# Mutating a nanobody against a MarR family regulator

How can a nanobody grip a mostly helical surface where small alanines and serines sit among larger hydrophobic and charged side chains? It has to cover nonpolar patches while giving partners to the polar groups it hides from water. This is the problem posed by the target, a MarR family DNA-binding transcriptional regulator from Micrococcales. All structures and binding changes here are computational predictions, not observations.

Target sequence: MSGPVSAAEEYRLLIADVYELAGTSRRTSEALAADAGQTVARWHTLSVFSADPMTVADGARRLGLARQSVQRVVRDLLAEGLLTSSPNPDHRTAPLIGTTARGAAVLAELVERSDADRRARLAAGGLTGAELRAARLTLRAVLDTLR

Starting nanobody: QVQLVESGGGLVQAGGSLRLSCAASGNEFGRNSEGWYRQTPGSQRELVATINTIKKDEAGNTNYVDSVKGRFTISGDNAKNTVYLQMSSLKPEDTAVYYCNLMEFPAFPFFNIAYWGQGTQVTVSS

Here is the predicted structure of the unmutated complex.
């Protein structure tokens, strides 16, 4: 005898969809980054360090990535003049990483390209802002429950 | 949703000054950067100046493209939720449509959200 799908079962299905969505979204982002001469790794790194100056360790923590992986990307972006390093008043040996004006412009272009792509895909799929908002609020409620 | 309203553009003679304003409304997310971009027909939008979050008083919170350093100043007024671009010593090459931008940084940074105003024309005559 089967009953209604339980909240626990729906939770598991929801989580599976979240993983699939994240992977699919990343693949489309890889194509967008490539069109701009960048990679997703460089895009995420520019993004995290554009918000506030922070250490590589802090940036890696926010990205959910290994410090060494982020450090390699930061080294490349510093050499290319997209990021800058400054003294950290709170930590003598861990400099603060931020964007240069050129790095901010590269990030803004990536975001604009992504916005245009997402608008086209959502229009083609018939998804509304109201539907997306409802989904987002539900996901936030689930997050609040797990915290 | 964030709405951005630009004002202050117009026609000015070379050597003159203008002050652009960008009023932001509708966003209570506290982490953002704001800026001014400009665009001429047939060219990509060029960054002019940025200011990291007008709610923070930290050194190094502004950036400028080299061509405007010393002539343009970006500033914010937290009470009015407004960002300004003071333009001085204007040159004919500064002629462009100027756009206000707000880049919102949610908790997961690769999903930045960019908002743009409709643009305000600045024309510098020789």
């Amino acid at each position: 005898m089967s009953g209604p799908v339980s909240a626990a079962e729906e939770y598991r299905l929801l989580i599976a969809d979240v993983y699939e969505l994240a992977g699919t979204s990343r693949r489309t982002s890889e194509a967008l980054a490539a069109d701009a001469g960048q990679t997703v790794a460089r895009w995420h790194t520019l993004s995290v360090f554009s918000a506030d100056p922070m250490t590589v360790a802090d940036g890696a923590r926010r990205l959910g990535l290994a410090r060494q992986s982020v450090q390699r990307v930061v080294r490349d972006l510093l050499a290319e003049g997209l990021l800058t390093s400054s003294p950290n008043p709170d930590h003598r040996t861990a400099p603060l990483i931020g964007t240069t004006a050129r790095g901010a412009a590269v990030l803004a272009e990536l975001v604009e390209r992504s916005d245009a792509d997402r608008r086209a895909r959502l229009a083609a799929g018939g998804l509304t802002g109201a539907e997306l908002r409802a989904a987002r609020l539900t996901l936030r409620a689930v997050l609040d429950t797990l915290r | 949703q964030v709405q951005l309203v630009e004002s202050g553009g117009g026609l000015v003679q070379a050597g003159g000054s203008l002050r652009l304003s960008c009023a932001a409304s509708g966003n209570e997310f506290g982490r953002n950067s704001e800026g001014w971009y400009r665009q001429t027909p047939g060219s990509q939008r060029e960054l002019v100046a940025t200011i990291n979050t007008i709610k923070k008083d930290e050194a190094g919170n502004t950036n400028y493209v080299d061509s405007v350093k010393g002539r343009f100043t970006i500033s914010g007024d937290n009470a009015k939720n407004t960002v300004y671009l003071q333009m001085s010593s204007l040159k004919p090459e500064d002629t462009a449509v100027y756009y206000c931008n707000l880049m919102e940084f949610p908790a997961f940074p690769f999903f930045n959200i960019a908002y743009w105003g409709q643009g305000t024309q600045v024309t510098v005559s020789s």

Numbering is sequential along each chain, with no antibody scheme, and residues belong to the nanobody unless marked as the target's. At the start, CDR3 lies against target H44, S47, V48, S50, A51, A108 and V111, while R31 and R45 form salt bridges with target D52 and E112, respectively. Each mutant is built on and compared with the reference, the best design so far.

## F105V/F111V

F105V/F111V, in CDR3, is predicted to be deleterious. F105 packs against target S50 and A51, while F111 only grazes target S25. With two shorter valines, the nanobody cannot be placed reliably, so contacts cannot show which mutation matters.

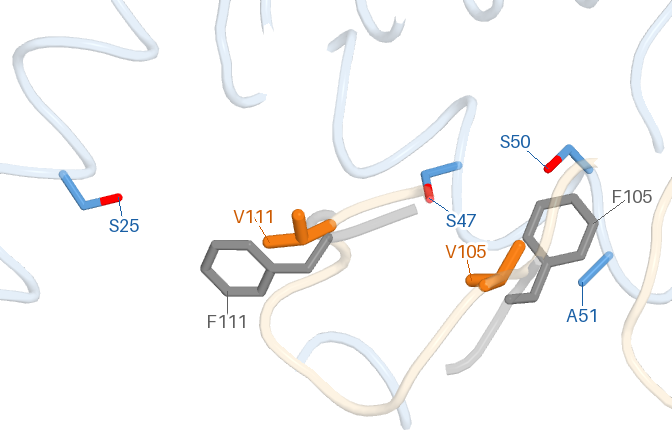
F105V/F111V near target S25, S47, S50 and A51, with old side chains gray, new ones orange and target residues blue. The close-ups each come from a single predicted structure, whose polar contacts are dashed; the text goes by what most predictions agree on, which may be fewer bonds.

## F111D/N112G

With F111D/N112G, predicted affinity rises sharply, and this mutant becomes the reference. Where phenylalanine did little, D111 hydrogen-bonds to target S29 and H44 and forms a salt bridge with target R118. It also rests against target W43, with a backbone hydrogen bond. G112 gives up asparagine's hydrogen bond to target S47, while M103 gains target L107 and F108 gains target S47 and V48.

A carboxylate suits this cluster of hydrogen-bond donors, and glycine may give the loop room to deliver it, but the two contributions are not separated.

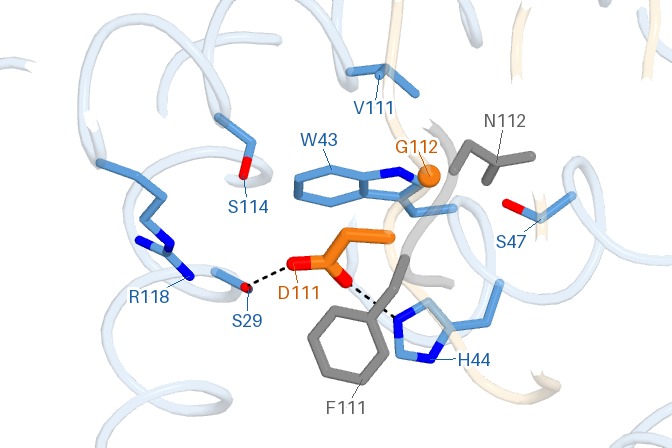
F111D/N112G among target S29, W43, H44, S47 and R118.

## P109M/G112Y

P109M/G112Y scores far below the reference. P109 nestles against target H44 and L63, whereas methionine merely brushes target R26. Y112 adds packing against target V111 and a hydrogen bond to target D115, but the nanobody shifts, and framework residues L47 and N63 leave target A101. Replacing both proline and glycine plausibly reshapes CDR3.

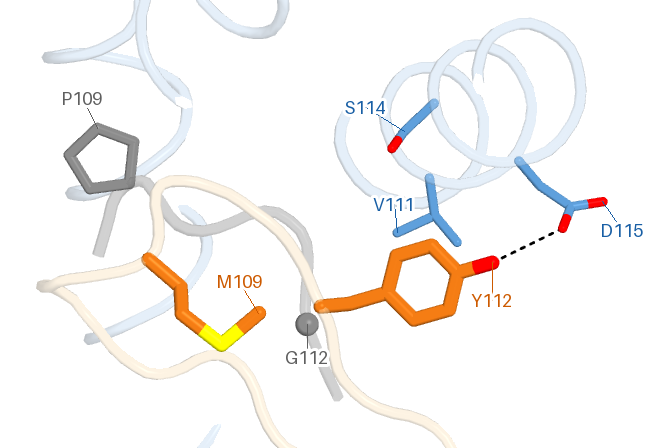
P109M/G112Y with target V111, S114 and D115, the old binder overlaid on the new pose.

## N32M/N52R

Predicted affinity falls with N32M/N52R, in CDR1 and CDR2. R52 turns a glancing contact into packing against target S50, A51 and D52. M32 loses asparagine's faint touch on target A51, and framework W116 no longer packs against target E112. These modest changes do not clearly explain the decline.

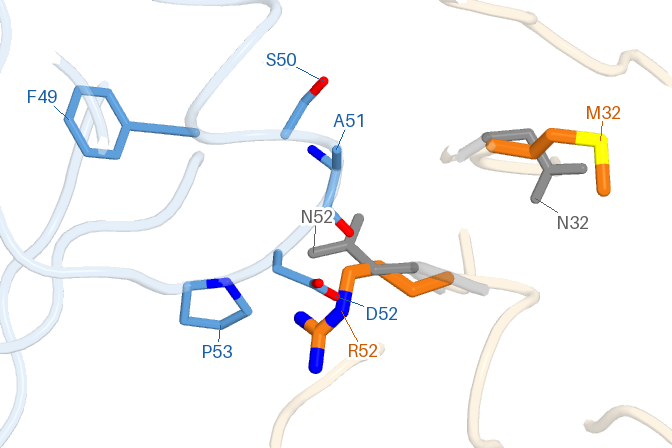
N32M/N52R beside target F49 through P53.

## N32W/N52T

N32W/N52T is predicted to be strongly damaging. Tryptophan, like asparagine, only skims target A51, while threonine settles against target A51 and D52. In CDR3, F108 loses target S47, V48 and R62 as F110 picks up target H44 and R62, so the cost may be indirect.

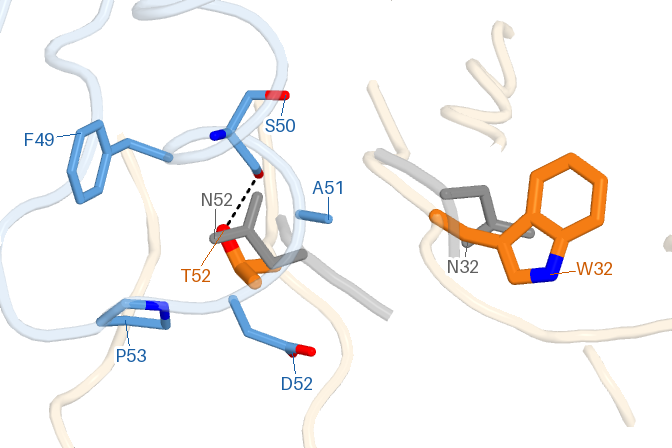
N32W/N52T beside target F49 through P53.

## M103I/D111E

The CDR3 mutant M103I/D111E scores below the reference. Isoleucine keeps target A108 and V111 but loses target L107. Glutamate preserves aspartate's hydrogen bonds but not the salt bridge to target R118, and F108 loses its packing. An extra methylene may misplace the charge, although neither mutation is tested alone.

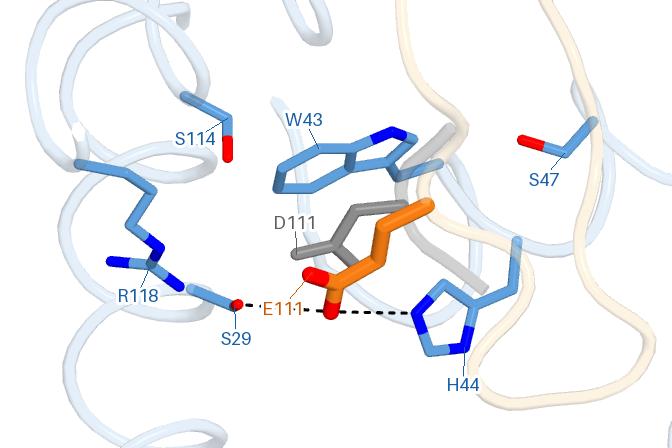
D111E among target S29, W43, H44 and R118.

## D111Y/G112N

Predicted affinity falls steeply with D111Y/G112N. Tyrosine removes the charge that pairs with target R118, and asparagine restores a side chain near target V111. No dependable binding mode emerges, so lost charge pairing and crowding remain conjectures.

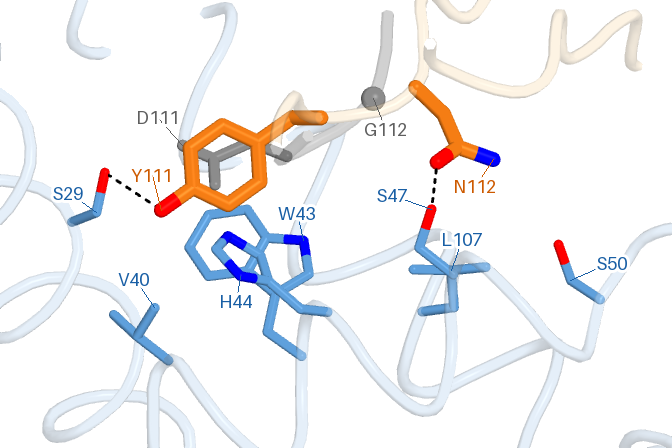
D111Y/G112N near target S29, W43, H44 and S47.

## F108S/G112S

F108S/G112S is predicted to be highly deleterious. F108 covers target S47, V48 and R62, a surface probably too broad for serine, and S112 allows less backbone freedom than glycine. Either could matter, but the mutant's placement is too uncertain to tell.

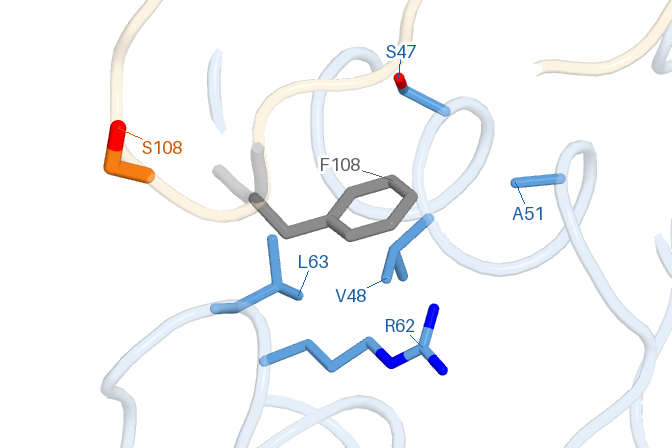
F108S near target S47, V48 and R62.

## N52S/M103I

N52S/M103I is predicted to be beneficial, and both mutations join the reference. S52, like asparagine, lightly touches target S50 through P53, and I103 keeps methionine's contacts with target L107, A108 and V111. New packing appears elsewhere: S33 against target S50, T50 against target A104, and F105 against target A51.

More compact side chains may let their neighbors approach. M103I also occurs in the lower-scoring M103I/D111E, which suggests that its partner matters without proving isoleucine helpful on its own.

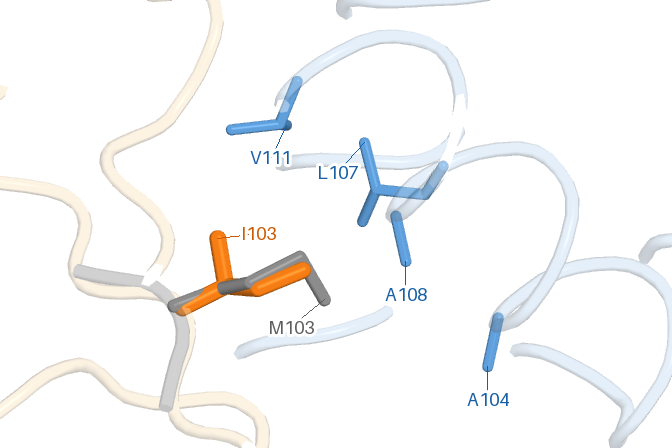
M103I beside target A104, L107, A108 and V111.

## S33Y/F105W

S33Y/F105W scores far below the new reference. In CDR1, Y33 keeps target S50 and reaches target A104, which T50 loses. W105 trades target A51 for target L107, and the backbone hydrogen bond from F110 to target S47 disappears. The larger side chains seem to displace existing interactions.

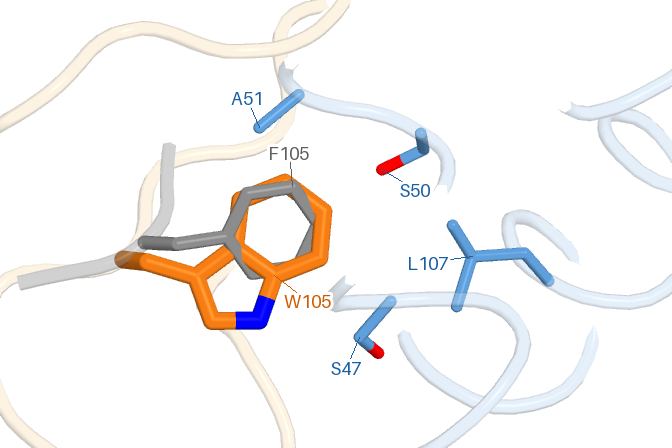
F105W among target S47, S50, A51 and L107.

## E58M/D111Y

E58M/D111Y is predicted to be severely damaging. Position 58, in CDR2, has no lasting target contact either way, so suspicion falls on Y111. Its ring lies against target S29, W43 and H44 without aspartate's hydrogen bonds or salt bridge, and I103 and F108 both lose contacts. Filling this polar site is apparently not enough.

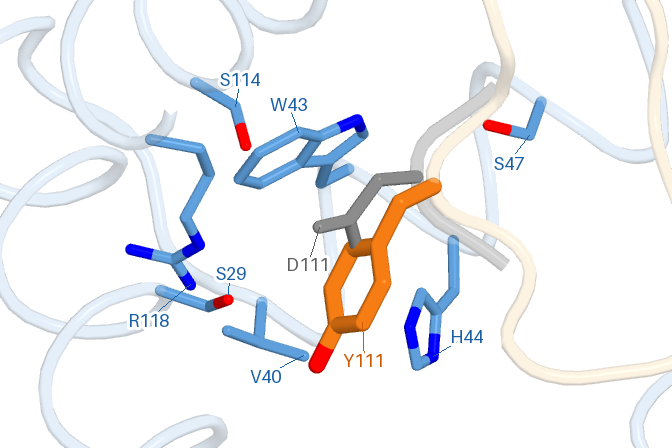
D111Y among target S29, W43, H44 and R118.

## F110W/D111A

With F110W/D111A, predicted affinity falls sharply. W110 keeps the backbone hydrogen bond to target S47 and spreads over target H44, V48, R62 and L63, while F108 and P109 lose packing. A111 retains only the contacts with target W43. The added aromatic surface seems unable to repay these losses.

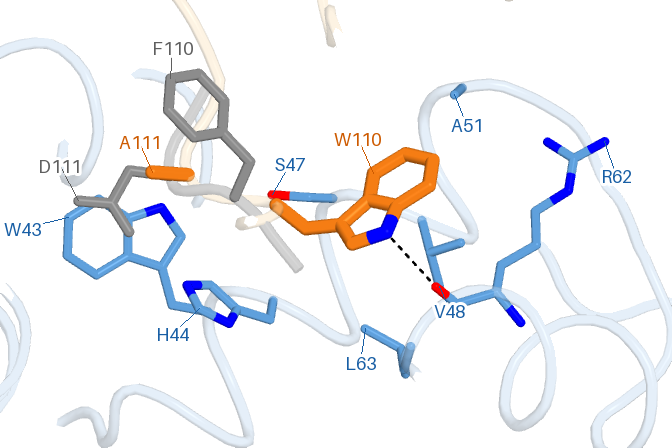
F110W/D111A near target W43, H44, S47, V48 and R62.

## S52R/K55Y

The CDR2 mutant S52R/K55Y is predicted to be strongly deleterious. Two marginal contacts become substantial: R52 hydrogen-bonds to the backbone of target S50 and T99, and Y55 leans on target P53. However, the nanobody moves, T50 leaves target A104, and F108 leaves target S47 and V48. Local gains may come at the expense of overall fit.

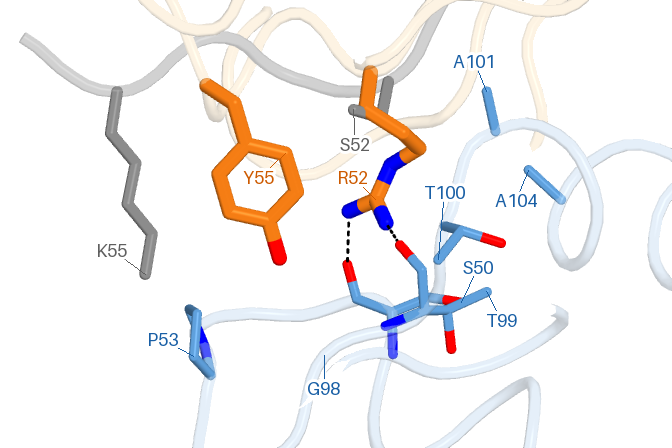
S52R/K55Y near target S50, P53 and T99, the old binder overlaid on the new pose.

## T53G/G112E

T53G/G112E scores far below the reference. In CDR2, G53 loses a backbone-to-backbone hydrogen bond with target A51, perhaps through added flexibility. Where glycine made little contact, the nanobody's E112 hydrogen-bonds to target W43 and S47. Yet S33, T50 and I103 each lose a packing contact, suggesting a less snug interface.

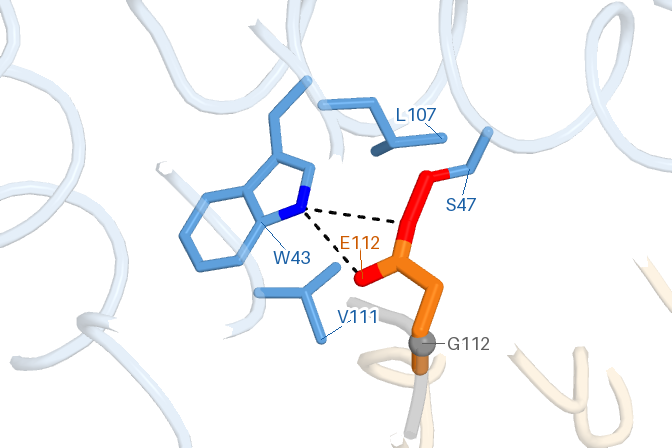
G112E among target W43, S47, L107 and V111.

## F108N/F110D

Predicted affinity falls a long way with F108N/F110D. In the reference, F108 covers target S47, V48 and R62, and F110 makes a backbone hydrogen bond to target S47. Polar replacements probably suit this partly hydrophobic patch poorly, though there is no trustworthy pose to check.

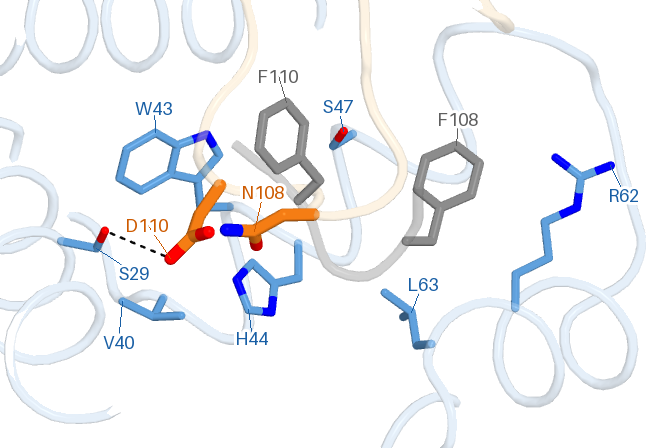
F108N/F110D near target H44, S47, R62 and L63.

## F105Y/D111A

F105Y/D111A is predicted to be very damaging. It adds a hydroxyl to the ring lying against target S47 and A51, and deletes the carboxylate serving target S29, H44 and R118. The new contacts cannot be assigned, but the result matches other mutants that replace D111.

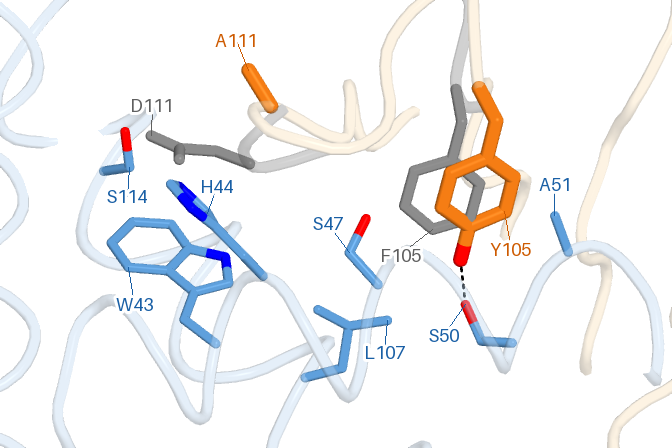
F105Y/D111A near target W43, H44, S47 and A51.

## What the predictions favor

The best design carries N52S/M103I/F111D/N112G and scores far above the start, with moderate confidence in its modelled interface.

Final nanobody: QVQLVESGGGLVQAGGSLRLSCAASGNEFGRNSEGWYRQTPGSQRELVATISTIKKDEAGNTNYVDSVKGRFTISGDNAKNTVYLQMSSLKPEDTAVYYCNLIEFPAFPFDGIAYWGQGTQVTVSS

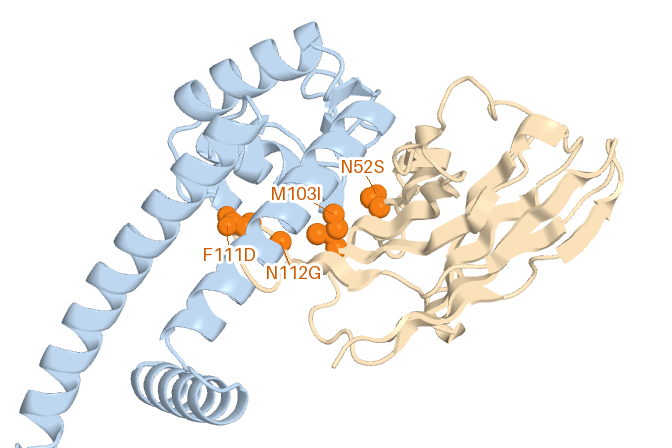
The final complex, with the target pale blue, the nanobody pale orange and side chains that differ from the start as orange spheres.

Because mutations come in pairs, preferences at single positions are inferences. The predictions most consistently favor aspartate at 111, facing target S29, W43, H44 and R118, beside glycine at 112. Around them, they favor hydrophobic CDR3 packing: I103 on target L107, A108 and V111, F105 on target S47 and A51, F108 on target V48 and R62, and P109 on target H44 and L63.

Near target S50 through P53, they favor small residues at 33 and 52 and an intact backbone hydrogen bond from T53, with framework R45 and W116 holding target E112 further along. They disfavor lengthening or neutralizing D111, adding a side chain at 112, making F108 polar, and introducing bulky residues that gain contacts while their neighbors lose them.